Nanobody substitutions against a GCN5-related N-acetyltransferase

The starting design is a nanobody set against a GCN5-related N-acetyltransferase from Acidobacteriota. All structures and outcomes here come from computational prediction, and real binding may differ.

Target sequence: MTAERCTTRGKIRHTMGMNFRELNPSDAAAYWNVRLEALETEREAFGKAPEEFRVLSVEDMATRLRDMSDGSFCMGGFDGEALIGIATFIRETRVKEQHKAHIYGVYVKASHRGRGVGRALMQQVLDRARPQAGLDHILLAVATTNTTAFELYRSLGFETWGTEPHALRVGDKFVDEHQMVLRLR

Starting nanobody: QVQLVESGGGLVQAGGSLRLSCAASGRTSDSYPMGWFRQAPGKEREFVAVVIAKLGYTDYAHSVKGRFTISRDNAKNTVYLQMNSLKPEDTAVYYCAVGLHFFSHFVFQYWGQGTQVTVSS

Predicted starting complex, target first:
Amino acid sequence: MTAERCTTRGKIRHTMGMNFRELNPSDAAAYWNVRLEALETEREAFGKAPEEFRVLSVEDMATRLRDMSDGSFCMGGFDGEALIGIATFIRETRVKEQHKAHIYGVYVKASHRGRGVGRALMQQVLDRARPQAGLDHILLAVATTNTTAFELYRSLGFETWGTEPHALRVGDKFVDEHQMVLRLR
Amino acid sequence: QVQLVESGGGLVQAGGSLRLSCAASGRTSDSYPMGWFRQAPGKEREFVAVVIAKLGYTDYAHSVKGRFTISRDNAKNTVYLQMNSLKPEDTAVYYCAVGLHFFSHFVFQYWGQGTQVTVSS
């Protein structure tokens, strides 16, 4: 009983059947499809029209995954072999700004929401980021209407430092964004 | 890795024109945003213009719209900024940058060393 209770704690995480890893250029087709879904279904969160991204090829995504700067990466969440979540971490490269980084493009496919995937994905990003030398803080923006993402980021230690009115235009509407920071020191 | 070298800066009278060039080397793509930023003494760096050649996309800061034109020559891996009707307030160090387009934002990862533009009245 005692040994099985410890195993049960591990089994709770095992029931997801998911793994997380950095994407590489061979993931480009899966990345392209997930990103397109995100832009189609989460317009208030991402803003950019999907038509513009239809011109970009799978090869364009591969070169982007290959050419990210040192300390930058795209984290993928996988259900078996299927890519179902993405988040992008970009470290600033200028000498006076290398202490900063940003998280962009956090998305979990609708089919996998409500299962803790978004939190697990973000935790993987943070675990990869924290040991980087000289990194002081991480920034992100989130639509004020996306209360689920906002609460997730707060639970991970992000704090709002400003709210940008009319940060995005989506059709005839404007979307405000919370600007958030996680200090690593 | 991408290296960027700006050129074409100098001294010019108000109302004049300059054309800046930025030669890129290393891993580039016509799908990457390339842009110009500027920084006047004591001021923060500000966005000037961006182009994504593969998409036919350009955008400009309000303060330069109609006066400045950004373009890219993919064969030469060079981006240009044609600056017309220059004003003293355009005086700054101009930086070329290349990056990635991530959803609602352009993220510039690599920067040139800058070229000085001085506009005298």

Residues are numbered sequentially along each chain, without an antibody numbering scheme. The nanobody's CDR1 and CDR2 meet the target's helical stretch from D60 to D67, where binder R27 forms a salt bridge with D67 and binder K54 with D60. CDR3 lays its F102 and V107 against the target's strand residues I90 and Y104, while its F103 reaches the helix carrying target R35 and L39. Framework W111 rests on target R94.

1. What does S31->R + Y32->D do in CDR1? Predicted binding is far weaker, and no reliable pose emerges. Binder S31 hydrogen-bonds to target D60 and R64, and binder Y32 to target D67 and the T63 backbone. An aspartate near D67 could be repelled, and arginine may be too long for the serine's place, but the two effects cannot be separated.

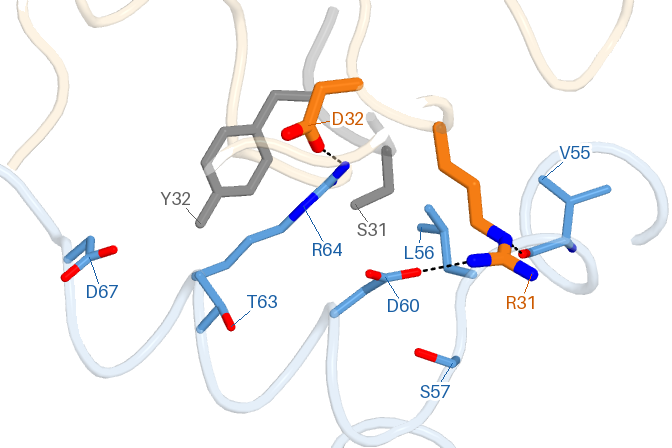
S31->R + Y32->D near target D60, T63, R64 and D67, with old side chains gray, new ones orange and target residues blue. These views use one predicted model apiece and draw its polar contacts as dashes; only those that persist from model to model count as bonds in the text.

2. How does K54->W fare in CDR2? It is a much poorer predicted binder, with no trustworthy placement on the target. The lysine lies against target D60 and forms a salt bridge with it. Tryptophan is bulky and uncharged, so it probably suits this acidic spot badly.

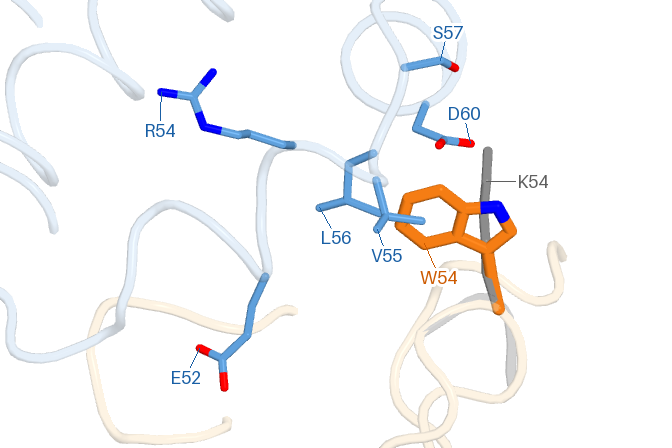
K54->W laid onto the earlier design's pose, near target V55, L56 and D60.

3. What comes of S29->K + S31->G? The variant underperforms badly in silico and has no convincing pose. Binder S29 only grazes target D60, whereas binder S31 hydrogen-bonds to it. Glycine removes the hydroxyl and adds flexibility, which may loosen CDR1, though the lysine could also be responsible.

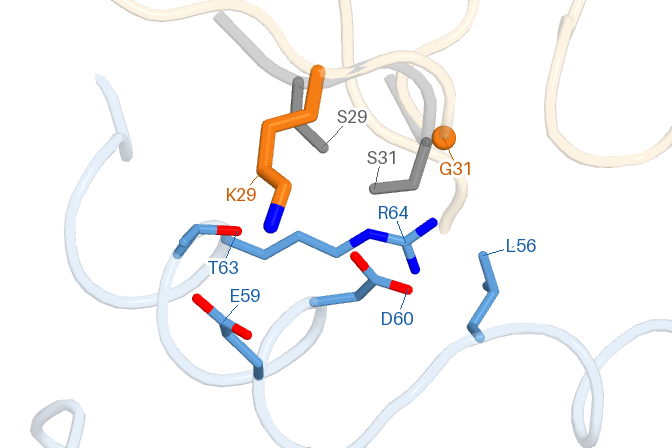
S29->K + S31->G beside target E59, D60, T63 and R64.

4. What happens with H101->L + F108->M in CDR3? The design is predicted to bind more tightly and becomes the best design so far. Like the histidine, binder L101 touches target F53 and makes a backbone hydrogen bond with target R64, but it exchanges target K48 for L56. Leucine plausibly suits these nonpolar neighbors better. Binder Y57 also settles against target P50 and F53. At binder position 108, a faint touch on target E92 gives way to no lasting contact.

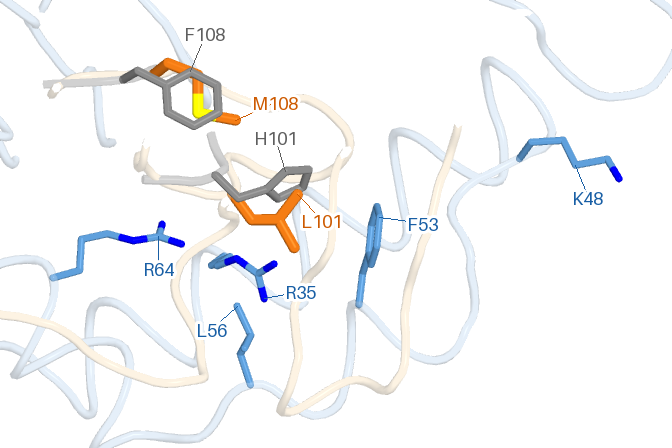
H101->L + F108->M, with target K48, F53, L56 and R64.

5. With those carried forward, what is the effect of Y32->T + L55->F? Predicted binding is weaker. Binder F55 covers the same target residues as the leucine, E52, F53, V55 and L56. The short threonine, however, gives up the tyrosine's packing and hydrogen bonds at target T63 and D67, and binder S31 and K54 stop packing against target D60. Losing the tyrosine looks the likelier cause, although it is not tested alone.

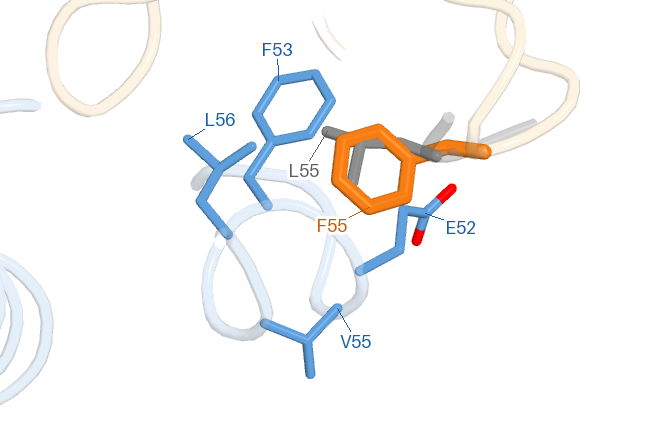
L55->F against target E52, F53, V55 and L56.

6. What does K54->W do on the design from step 4? It is predicted to bind far more weakly, again without a dependable pose. As in step 2, the substitution removes the salt bridge to target D60. The same result in two backgrounds suggests that this site needs the lysine's charge, its slender shape or both.

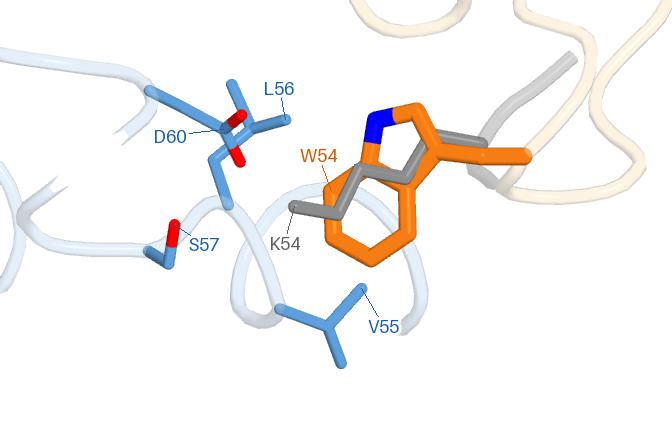
K54->W overlaid on the earlier design's pose, beside target L56, S57 and D60.

7. How does L101->W + S104->Y compare? It is a poorer predicted binder than the best design so far. Binder W101 leaves target F53 and L56 for target Y31, R64, L65, M68 and I90, and the backbone hydrogen bond to R64 disappears. The new tyrosine leans on target F46, giving up the serine's contact with target F53 and hydrogen bond to target E42. The large rings find new neighbors, but apparently at the expense of a better fit.

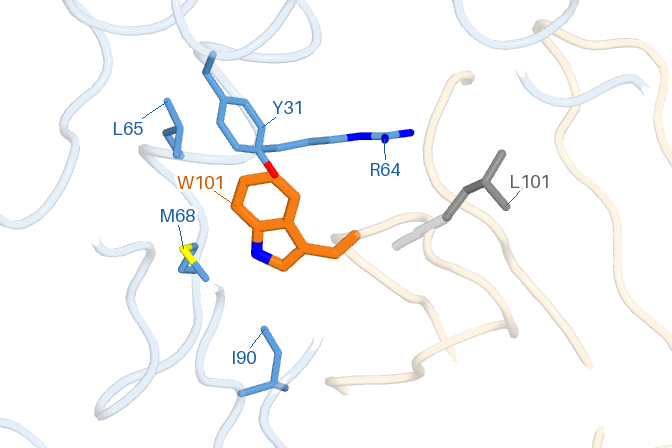
L101->W among target Y31, R64, L65, M68 and I90, with the old binder laid onto the new pose.

8. What follows from L101->T + F103->Y? The pair underperforms in silico, and the pose shifts. Binder T101 loses the leucine's hold on target F53 and L56 and only brushes target M68, T88 and Y104. Binder Y103 gains a hydrogen bond to target R35 but leaves target A38, I86, G105 and Y107. Binder L55 and Y57 also come off target F53, so one new polar bond seems not to repay the lost packing.

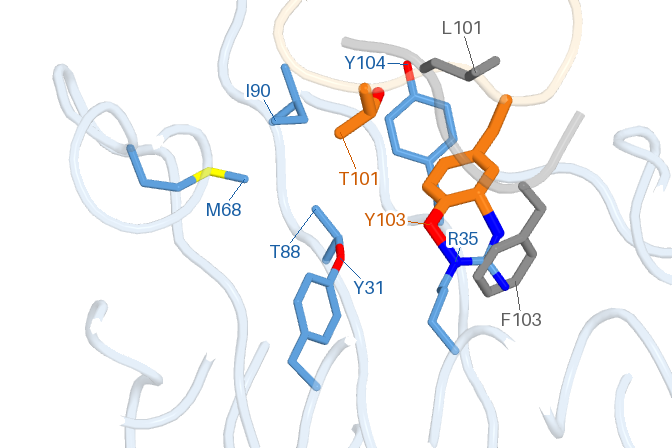
L101->T + F103->Y near target R35, M68, T88 and Y104, with the old binder laid onto the new pose.

9. Where does L55->F + L100->D lead? Predicted binding is much weaker, and the nanobody cannot be placed with confidence. Binder L55 normally covers target E52, F53, V55 and L56, and binder L100 lies against target R64. Since F55 keeps its contacts in step 5, suspicion falls on the aspartate. It could in principle pair with arginine, but a charge may be costly in this packed spot.

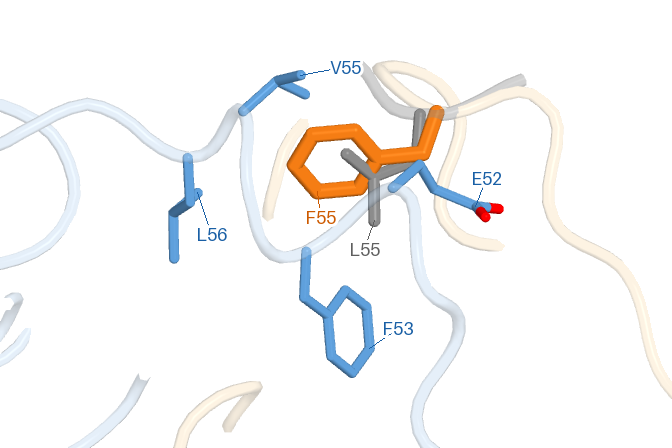
L55->F next to target E52, F53, V55 and L56.

10. What about R27->I + L101->T? This variant is predicted to bind more weakly. Binder I27 has no stable contact, whereas the arginine forms a salt bridge with target D67 and a hydrogen bond to the target R66 backbone. Binder T101 keeps the backbone bond to target R64 but no longer rests on target F53 or L56. Either loss could account for the decline.

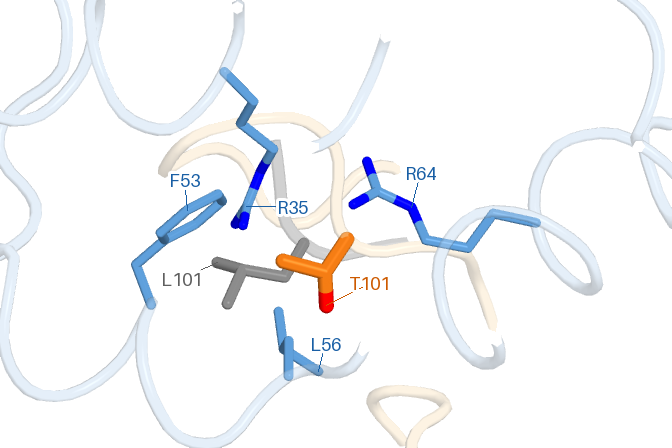
L101->T with target F53, L56 and R64.

11. How does F102->V + S104->I turn out? It outperforms the best design so far in silico and takes its place. Binder V102 still touches target Y104 but lets go of target T88 and I90. Binder I104 trades the serine's hydrogen bond to target E42 for packing on target A49, while staying against F53. Compact nonpolar side chains may fit this groove more comfortably, though neither substitution can be credited alone.

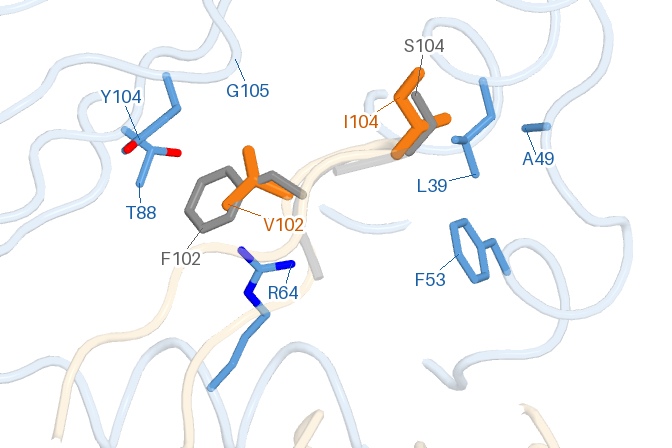
F102->V + S104->I among target A49, F53, T88 and Y104.

12. Building on that design, what does L101->G + F106->I do? The result is a far poorer predicted binder. Binder L101 and F106 both press on target F53, and neither replacement does. Binder Y57 loses target P50 and F53 as well. Glycine preserves the backbone hydrogen bond to target R64, so that bond is evidently not enough once the cover over F53 is stripped away.

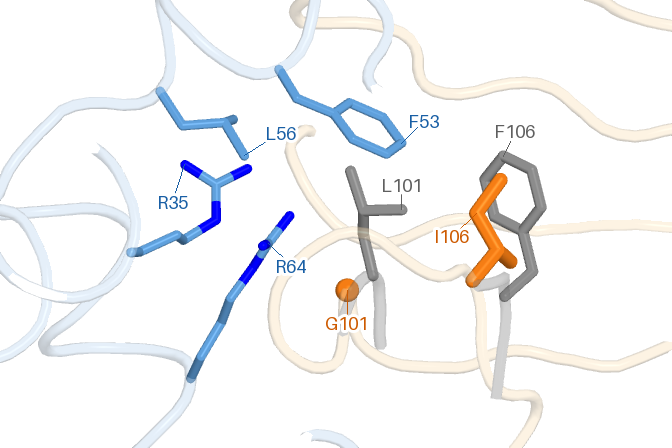
L101->G + F106->I near target F53, L56 and R64.

13. What is the outcome of R27->Y + Y110->F? Predicted binding is far weaker, leaving no credible pose. Binder R27 sits close to the like-charged target R66, but it also forms a salt bridge with target D67, which tyrosine cannot replace. Binder Y110, which rests on target T93, loses only its hydroxyl. The missing charge is the more obvious explanation and agrees with step 10, but remains an inference.

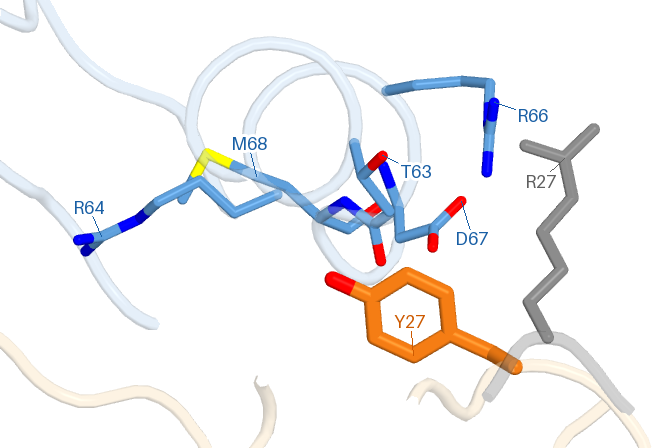
R27->Y laid onto the earlier design's pose, near target R66 and D67.

14. What does M108->F, a return to the starting residue, do? It gives a better predicted binder, which becomes the best design so far. Neither side chain holds a steady contact with the target, so direct contacts do not explain the gain. Elsewhere, binder R27 trades its close approach to the charge of target R66 for a hydrogen bond to that residue's backbone, while binder L100 leaves target R64 and binder I104 leaves target A49. Phenylalanine may support the shape of CDR3. This also hints that L101 drives the gain in step 4, although the background differs.

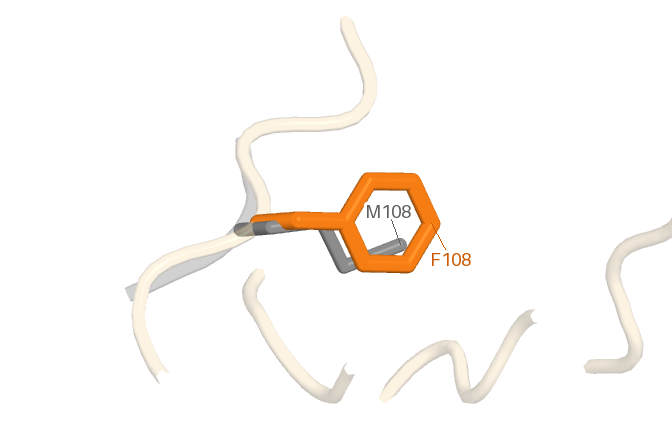
M108->F, with no target residue close enough to be drawn.

15. With F108 in place, how does L55->R + F106->W perform? It underperforms severely in silico, and its position on the target is uncertain. Binder L55 lies on target E52, V55 and L56, and binder F106 on target F53. Arginine brings a charge to a largely nonpolar patch, despite E52 nearby, and tryptophan may crowd F53. Either could be at fault.

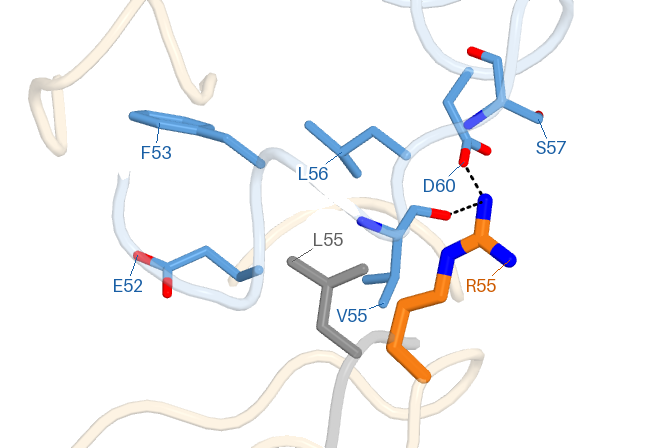
L55->R beside target E52, F53, V55 and L56.

16. What happens with Y57->F + Y110->S? The design is predicted to bind much more weakly, and no dependable pose is found. Binder Y57 packs against target P50, E52 and F53, and binder Y110 against target T93. Phenylalanine keeps the ring at 57, whereas serine removes it at 110, which may be the larger disturbance. Y110 also changes in step 13, but never alone.

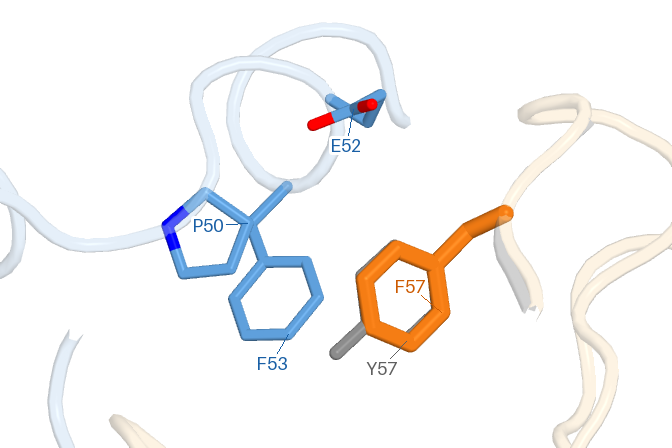
Y57->F overlaid on the earlier design's pose, against target P50, E52 and F53.

The best design overall is the one from step 14, which differs from the start by H101->L + F102->V + S104->I. Its modelled interface is confident, and it is a far better predicted binder than the starting nanobody.

Final nanobody: QVQLVESGGGLVQAGGSLRLSCAASGRTSDSYPMGWFRQAPGKEREFVAVVIAKLGYTDYAHSVKGRFTISRDNAKNTVYLQMNSLKPEDTAVYYCAVGLLVFIHFVFQYWGQGTQVTVSS

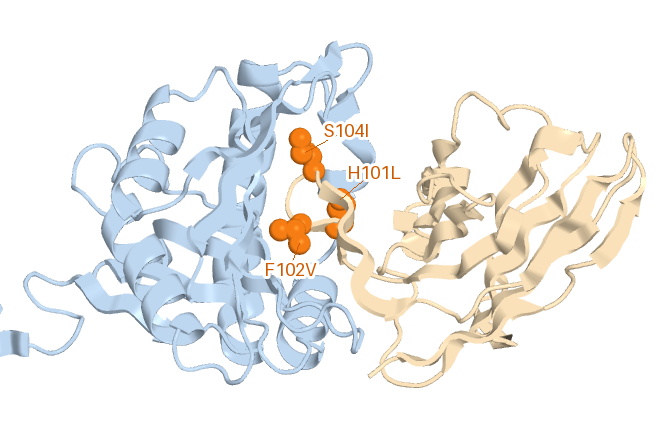
The whole final complex, with the target pale blue, the binder pale orange and side chains that differ from the start as orange spheres.

What does this target want from a binder? The predictions favor positive and hydrogen-bonding side chains along its D60 to D67 helix: binder K54 and S31 at D60, and binder R27 and Y32 at D67. K54 has the clearest support, since it alone among these is changed by itself.

They also favor nonpolar cover for the target's P50 to L56 patch, with binder Y57, L101 and F106 around F53, and binder L55 on V55 and L56. In CDR3, the preferred combination is compact and hydrophobic, with binder V102 on target Y104 and binder I104 ending up against target E42. Binder F103 rests on target A38, binder V107 on target I90 and Y104, and binder Y110 on target T93. Phenylalanine is preferred to methionine at binder position 108, even without a steady target contact.

The predictions argue against giving up the salt bridges to target D60 and D67, uncovering target F53, putting charges in place of binder L55 or L100, and placing large rings at binder positions 101 and 104. Most of these warnings come from paired substitutions, so they apply more firmly to the combinations than to any one residue.